Designing a minibinder against a DUF4406 domain-containing protein

The target was a DUF4406 domain-containing protein from Mycobacteriaceae.

Target sequence: MAYVSTPITTGKLYYDWLQASGYKPDNSSDFQRDHAREVIEINKASARALVTMARKRLDKVVVDPTPLDVPDWTQADFHAFWTRLITDYVGTVVFNAGWEYSTGCCFEFAAALDAGAAVLDEKLSPLQPKVGLMLTRRAINRLRKQGHMVNGLLTAREAIEQAVATAASSQEHEV

Starting binder sequence: SEEEKAIKELEKLFNKKLAKVLKGKSKKKKEKILAKFQKIGKKMIKDLSSEDFEEKIRSYKIFIRVLADMYLEKQ

Modelled complex:
């Protein structure tokens, strides 16, 4: 089975939109409406397109995260659910463009490496562990320069660093 | 129909896993867990009317297993 890890509420599009619009995140109905239209709906459409392509090209069942909407769940509940799916049930994880800007996707990347899953990019090509780590570091540096808090991404990066070190050791013995 | 059989099979798995999750819980906890599972089950059934029915059935069987495992390990 495969799973698509994809930004929904954040990701690269979110931060690009904040920079272009001048918005400061808040709980106003104007912000929530514009966030849904300019980020969430676009990210969901991108995710569905990637799921469609993956279902067509992979000889696997592909889990689409976008239909699962549980109003009573916290972010921690969703994180626990997807992490367990990756750890115990899927053998392949596909990461959509801009995933490295999403704390949830970065934790899922570390979990996929720790589980020994095949990790693919948005073109369904192998995403090497060191490349994923580089992308995460670059995203953190960019967001810091833009004045964003990156505490969640920093914690996820530490998990990715450990997972990459393990994967690199395995590759050195592959002959 | 084969679709009705697949939905009944999914519901049977859902109810089996839900019964395991509820075992040994207080009445108050059972009511909260049951309400959450019923909301999830209704959304799954509604989504099955769209395209990719067979892929969705297989995916939702895994969702049910993951969901149950998550609740059982919290104990």
């Amino acid at each position: 089975m495969a799973y698509v890890s994809t930004p929904i509420t954040t990701g690269k599009l979110y931060y690009d939109w904040l920079q272009a619009s001048g918005y400061k995140p808040d709980n106003s109905s104007d912000f929530q409406r514009d966030h849904a239209r300019e980020v969430i709906e676009i990210n969901k459409a991108s995710a569905r397109a990637l799921v469609t392509m993956a279902r067509k090209r992979l000889d696997k069942v592909v889990v689409d995260p976008t239909p699962l909407d549980v109003p009573d769940w916290t972010q921690a509940d969703f994180h626990a659910f997807w992490t367990r799916l990756i750890t115990d049930y899927v053998g392949t994880v596909v990461f959509n463009a801009g995933w490295e800007y999403s704390t949830g996707c970065c934790f899922e990347f570390a979990a996929a490496l720790d589980a020994g899953a095949a990790v693919l990019d948005e073109k369904l090509s192998p995403l090497q562990p060191k490349v994923g780590l580089m992308l995460t570091r670059r995203a953190i540096n960019r967001l810091r320069k833009q004045g964003h808090m990156v505490n969640g991404l920093l914690t996820a990066r530490e998990a990715i660093e450990q997972a990459v070190a393990t994967a690199a050791s395995s590759q050195e013995h592959e002959v | 129909s084969e679709e009705e059989k697949a939905i009944k099979e999914l519901e049977k798995l859902f109810n089996k896993k839900l019964a395991k999750v509820l075992k040994g819980k207080s009445k108050k906890k059972k009511e909260k867990i049951l309400a959450k599972f019923q909301k999830i089950g209704k959304k799954m059934i509604k989504d099955l009317s769209s395209e990719d029915f067979e892929e969705k059935i297989r995916s939702y069987k895994i969702f049910i297993r993951v969901l149950a495992d998550m609740y059982l390990e919290k104990q």

The structures and binding effects described here may be plausible, but all were computed and none was measured.

1. The first round changed I to L at position 62 and Y to W at position 71, both in binder helix 3, and was predicted to weaken binding. I62 had rested against target M1 and Y89, while Y71 had grazed target W73. The mutant could not be placed reliably on the target, so neither mutation could be singled out, and the starting sequence remained the working design.

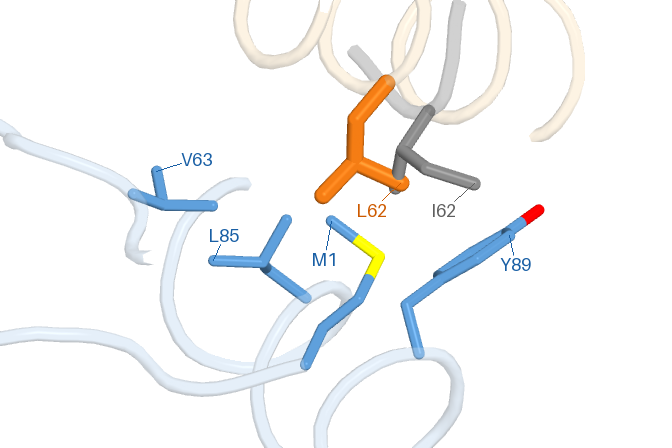
I to L at position 62, with the old side chain gray, the new one orange, and target M1, V63, L85 and Y89 blue. Only one of the repeated predictions is pictured each time, with dashes for its possible hydrogen bonds; the text follows the consensus of the predictions, so the two can differ.

2. K to H at position 39, in helix 2, together with I to V at position 62, was predicted to bind better. K39 had formed a salt bridge with target D72, whereas H39 lay against target P71. The smaller V62 still reached target M1 and Y89. Either mutation could have supplied the gain, and both entered the working design.

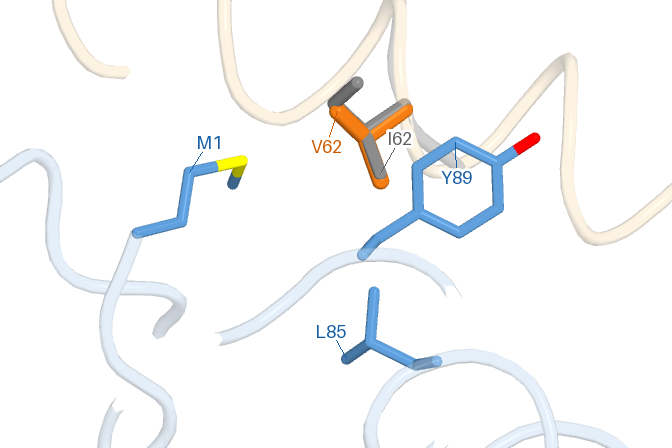
I to V at position 62, beside target M1, L85 and Y89.

3. With D to E at position 52 and V to L at position 62, predicted affinity was about the same. In the loop before helix 3, the longer E52 kept the salt bridge to target R55 and added one to R48. L62 touched target L85 as well as M1 and Y89. Neither was kept, but this tolerance of leucine hinted that W71 had been the difficulty in round 1.

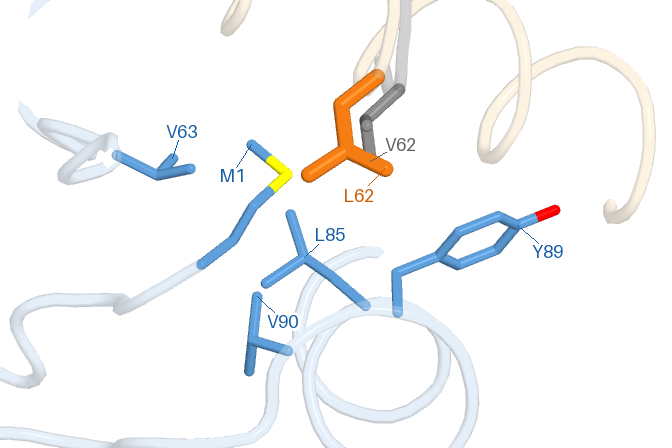
V to L at position 62, among target M1, V63, L85, Y89 and V90.

4. K to Q at position 36, in helix 2, was favored by the calculation. Both side chains hydrogen-bonded to the backbone of target P71, but glutamine also settled against target V70. A neutral amide may have suited this partly nonpolar loop better than a charged amine. Q36 was carried forward.

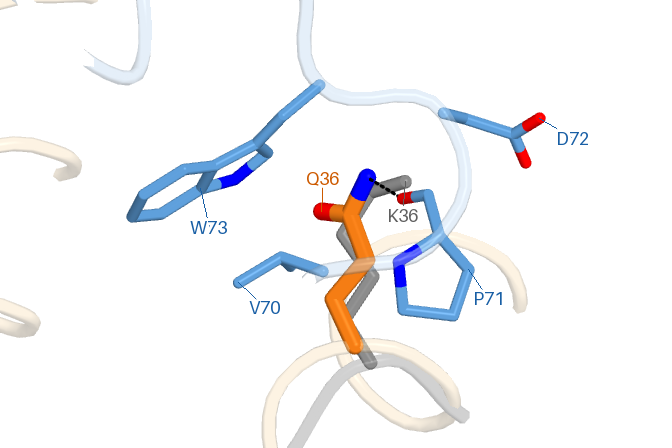
K to Q at position 36, along target V70, P71, D72 and W73.

5. Predicted affinity was higher after E to N at position 55, in helix 3. In the working design, E55 had only brushed target V61. N55 hydrogen-bonded to target R55 and to the backbone of K60 and V62, while fitting against R55 and V61. An amide can both donate and accept hydrogen bonds, which probably suited this exposed backbone. N55 joined the working design.

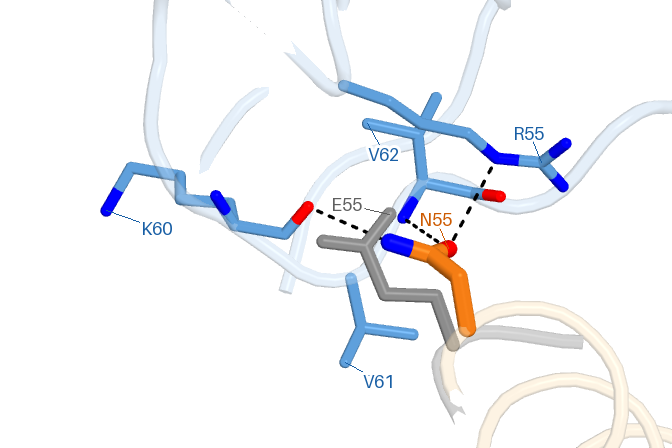
E to N at position 55, with the old binder overlaid on the new pose, near target R55, K60, V61 and V62.

6. K to S at position 32 and K to E at position 56 were together predicted to weaken binding. In helix 3, E56 formed a salt bridge with target R55, which K56 had hardly reached. In helix 2, however, S32 gave up the lysine's contact with target D72, and binder Q36 lost its hold on target P71. The losses along that loop may have outweighed the new charge pair, and both mutations were dropped.

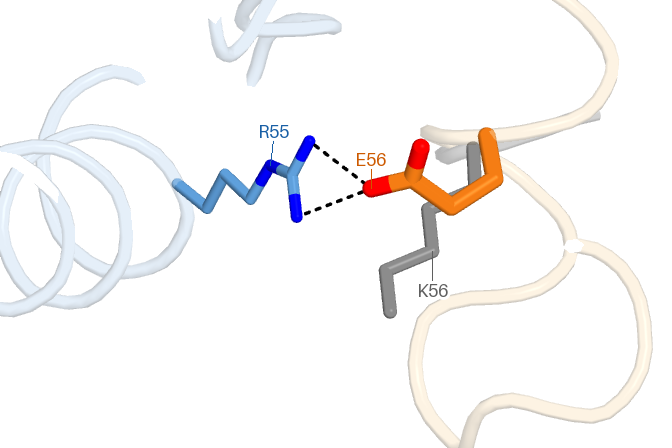
K to E at position 56, with target R55.

7. The design with V to Y at position 66 was predicted to bind far worse. From helix 3, V66 had nestled among target F81, R84, L85 and Y89. No dependable bound arrangement emerged for the mutant, but a likely explanation was that a large aromatic ring could not fit a site suited to valine. V66 stayed.

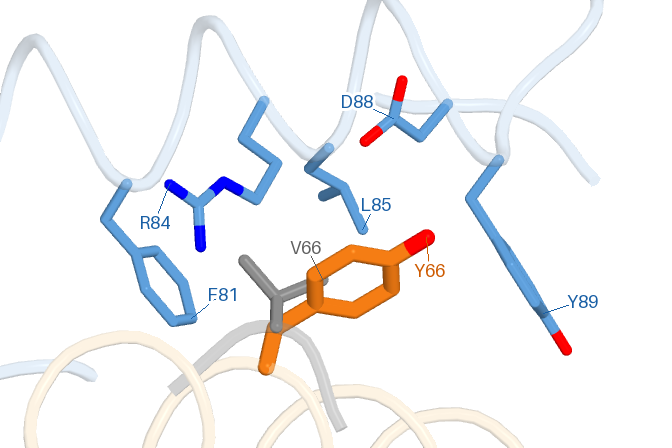
V to Y at position 66, among target F81, R84, L85, D88 and Y89.

8. Y to F at position 60, paired with Q to L at position 75, left predicted affinity essentially unchanged. Y60, in helix 3, had only skimmed target P67, and F60 made no lasting contact. Neither residue at position 75, the end of the chain, engaged the target. Both positions seemed peripheral, and the mutations were set aside.

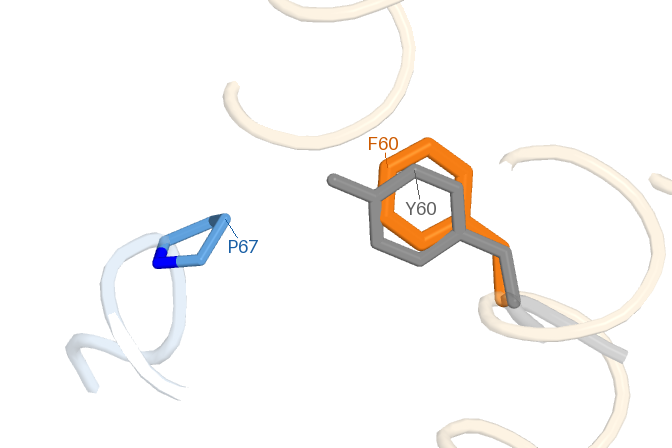
Y to F at position 60, with target P67.

9. Q to N at position 75 was neither favored nor disfavored by the calculation. The terminal amide became shorter but still had no consistent partner on the target, so there was presumably little to gain or lose. The working design kept Q75.

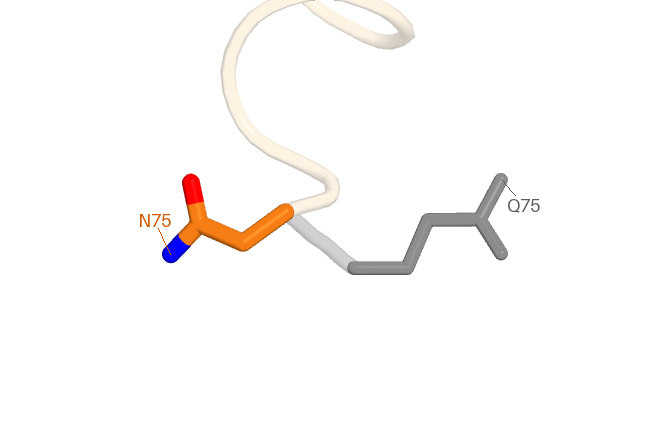
Q to N at position 75, with the old binder overlaid on the new pose and no target residue near enough to draw.

10. Predicted affinity was far lower with Y to K at position 71. In the working design, Y71 now lay against target W73 and hydrogen-bonded to it, whereas lysine scarcely reached that ring. Binder K32, Q36 and N55 also lost contacts. A flexible, charged chain was apparently a poor substitute for an aromatic ring beside tryptophan, and Y71 was retained.

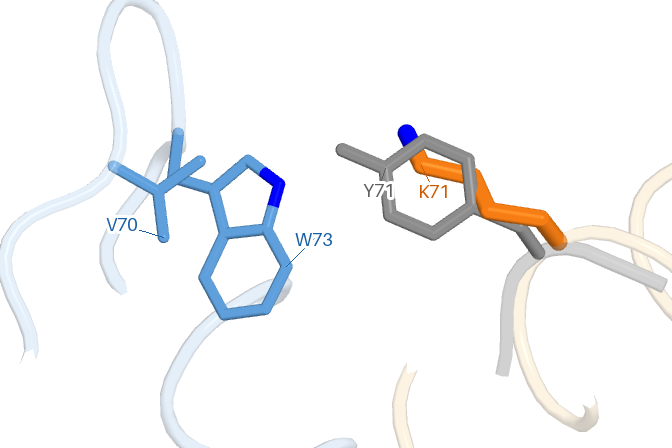
Y to K at position 71, near target V70 and W73.

11. Q to V at position 36 with Y to F at position 71 was predicted to bind about as well as the working design. V36 lost the backbone hydrogen bond to target P71 but touched V70 and W73, while F71 no longer held target W73. Elsewhere, binder I40 reached target L68, and binder V62 and F63 reached target L85. New nonpolar packing may have offset the lost hydrogen bonds. Neither mutation was adopted.

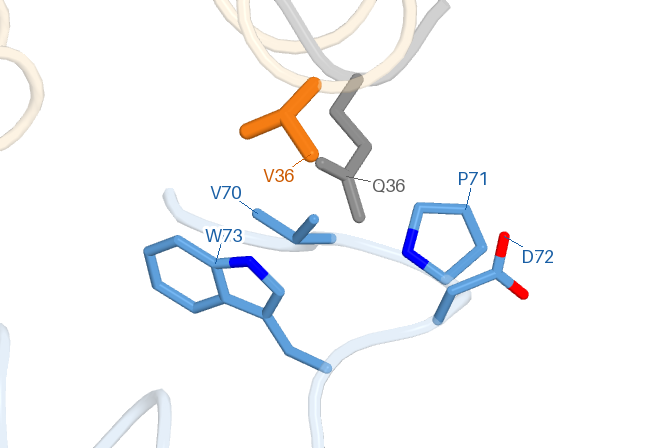
Q to V at position 36, along target V70, P71, D72 and W73.

12. L to W at position 67, in helix 3, was disfavored by the calculation. Leucine had spanned target W73 and F81, but tryptophan met only W73. Binder Y71 also lost its packing against target W73, as did binder F63 against target L68. The bulky ring probably disturbed its neighbors, and L67 stayed.

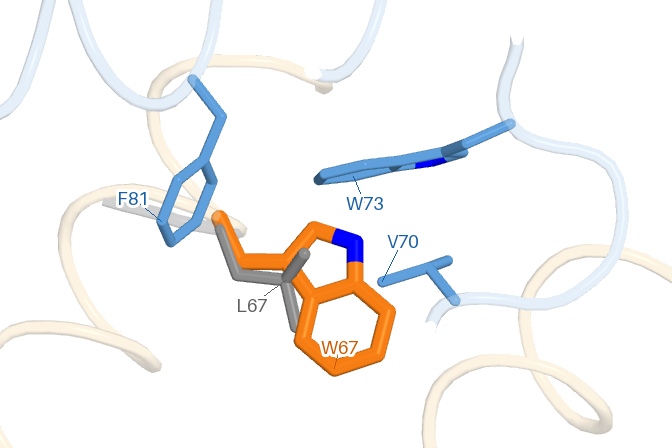
L to W at position 67, beside target V70, W73 and F81.

13. Combining N to Y at position 55 with F to I at position 63 made little difference to predicted affinity. Y55 replaced the asparagine's hydrogen bonds with one to target D59 and lay along R55, K60 and V61. In helix 3, I63 kept target V63 and F81 but lost L68 and W82. Each change may have been neutral, or their effects may have canceled. Neither was kept.

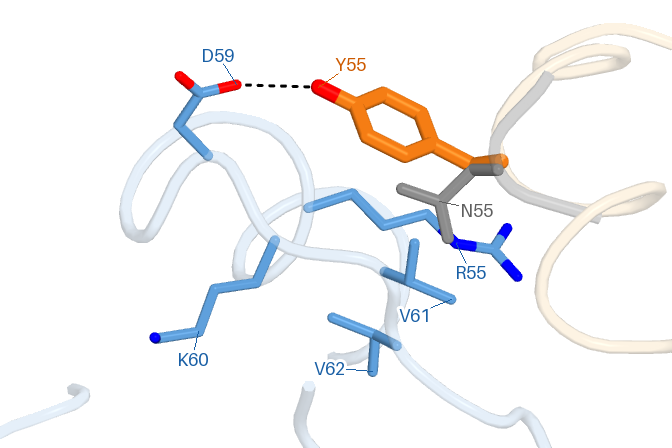
N to Y at position 55, near target R55, D59, K60, V61 and V62.

14. F to Q at position 63 and K to R at position 74 were together predicted to strengthen binding. Q63 still touched target V63 and F81, though it no longer reached L68 or W82. In the binder's tail, R74 formed a salt bridge with target D77, where K74 had lacked a stable partner. That bridge was a plausible source of the gain, but neither mutation was tested alone. Both entered the working design.

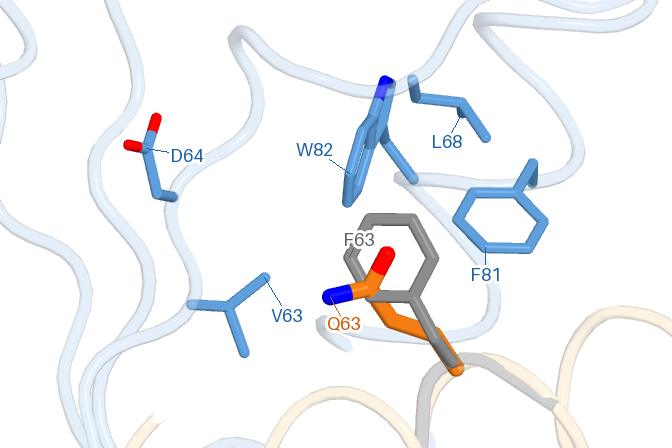
F to Q at position 63, among target V63, D64, L68, F81 and W82.

15. After K to N at position 43, in helix 2, predicted affinity was much the same. Both residues made only glancing contact with target P67 and D69, suggesting that the lysine's charge contributed little at this stage. K43 remained.

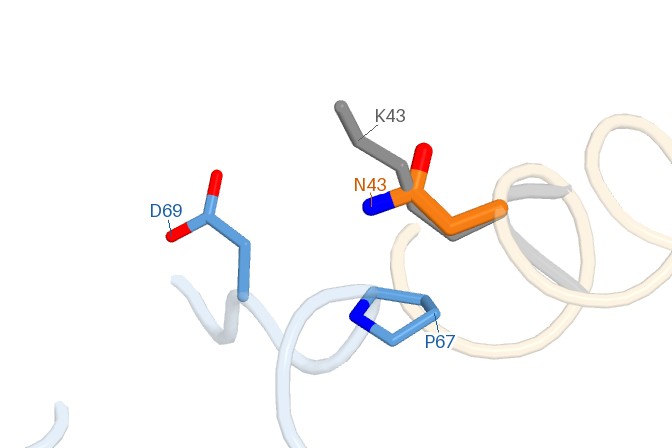
K to N at position 43, near target P67 and D69.

16. D to E at position 52, this time alone, was predicted to leave binding about the same. E52 preserved the packing and salt bridge with target R55 and added a hydrogen bond to target T52. As in round 3, the added contact brought no clear benefit, perhaps because either acid already paired with the arginine. D52 was kept.

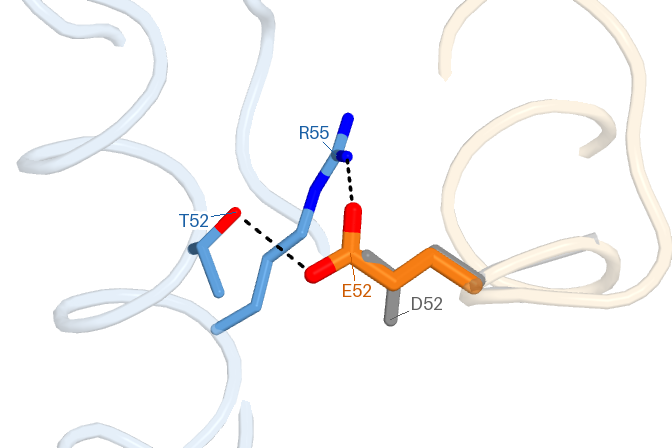
D to E at position 52, beside target T52 and R55.

The best design was the working design from round 14, which was predicted to bind far better than the start and had a confidently modelled interface. Its new residues were Q36, H39, N55, V62, Q63 and R74.

Final binder sequence: SEEEKAIKELEKLFNKKLAKVLKGKSKKKKEKILAQFQHIGKKMIKDLSSEDFENKIRSYKVQIRVLADMYLERQ

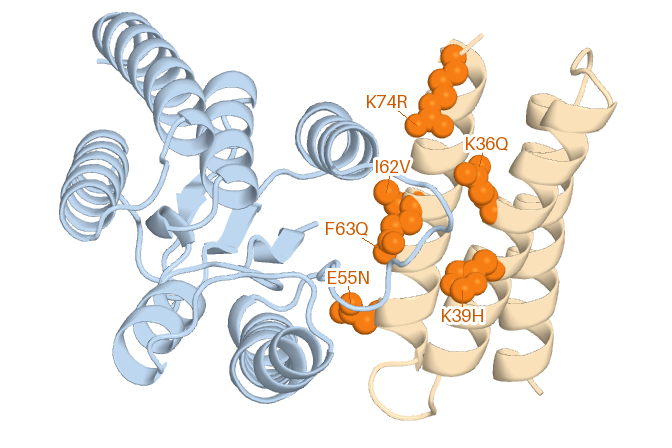
The final complex, with the target pale blue, the binder pale orange and side chains that differ from the start as orange spheres.

Overall, the predictions favored a nonpolar face on binder helix 3, with V62, V66, L67 and M70 covering the target patch formed by M1, W73, F81, L85 and Y89. Moderate size suited this face: tyrosine at 66 was strongly disfavored, and tryptophan at 67 was also disfavored. Position 71 favored tyrosine over lysine by a wide margin, while phenylalanine was tolerated in a paired change. Position 63 accepted isoleucine or glutamine, each alongside another mutation.

Around that core, the predictions favored neutral amides that could hydrogen-bond to target backbone, namely binder Q36 at target P71 and binder N55 at target K60 and V62. Binder H39 and I40 helped cover the target loop from D69 to P71. Complementary charges lined the edges, with binder D52, E73 and R74 meeting target R55, R84 and D77, respectively. Changes at binder positions 43, 60 and 75 mattered little, and the calculations gave no reason to trade existing loop contacts for an extra salt bridge.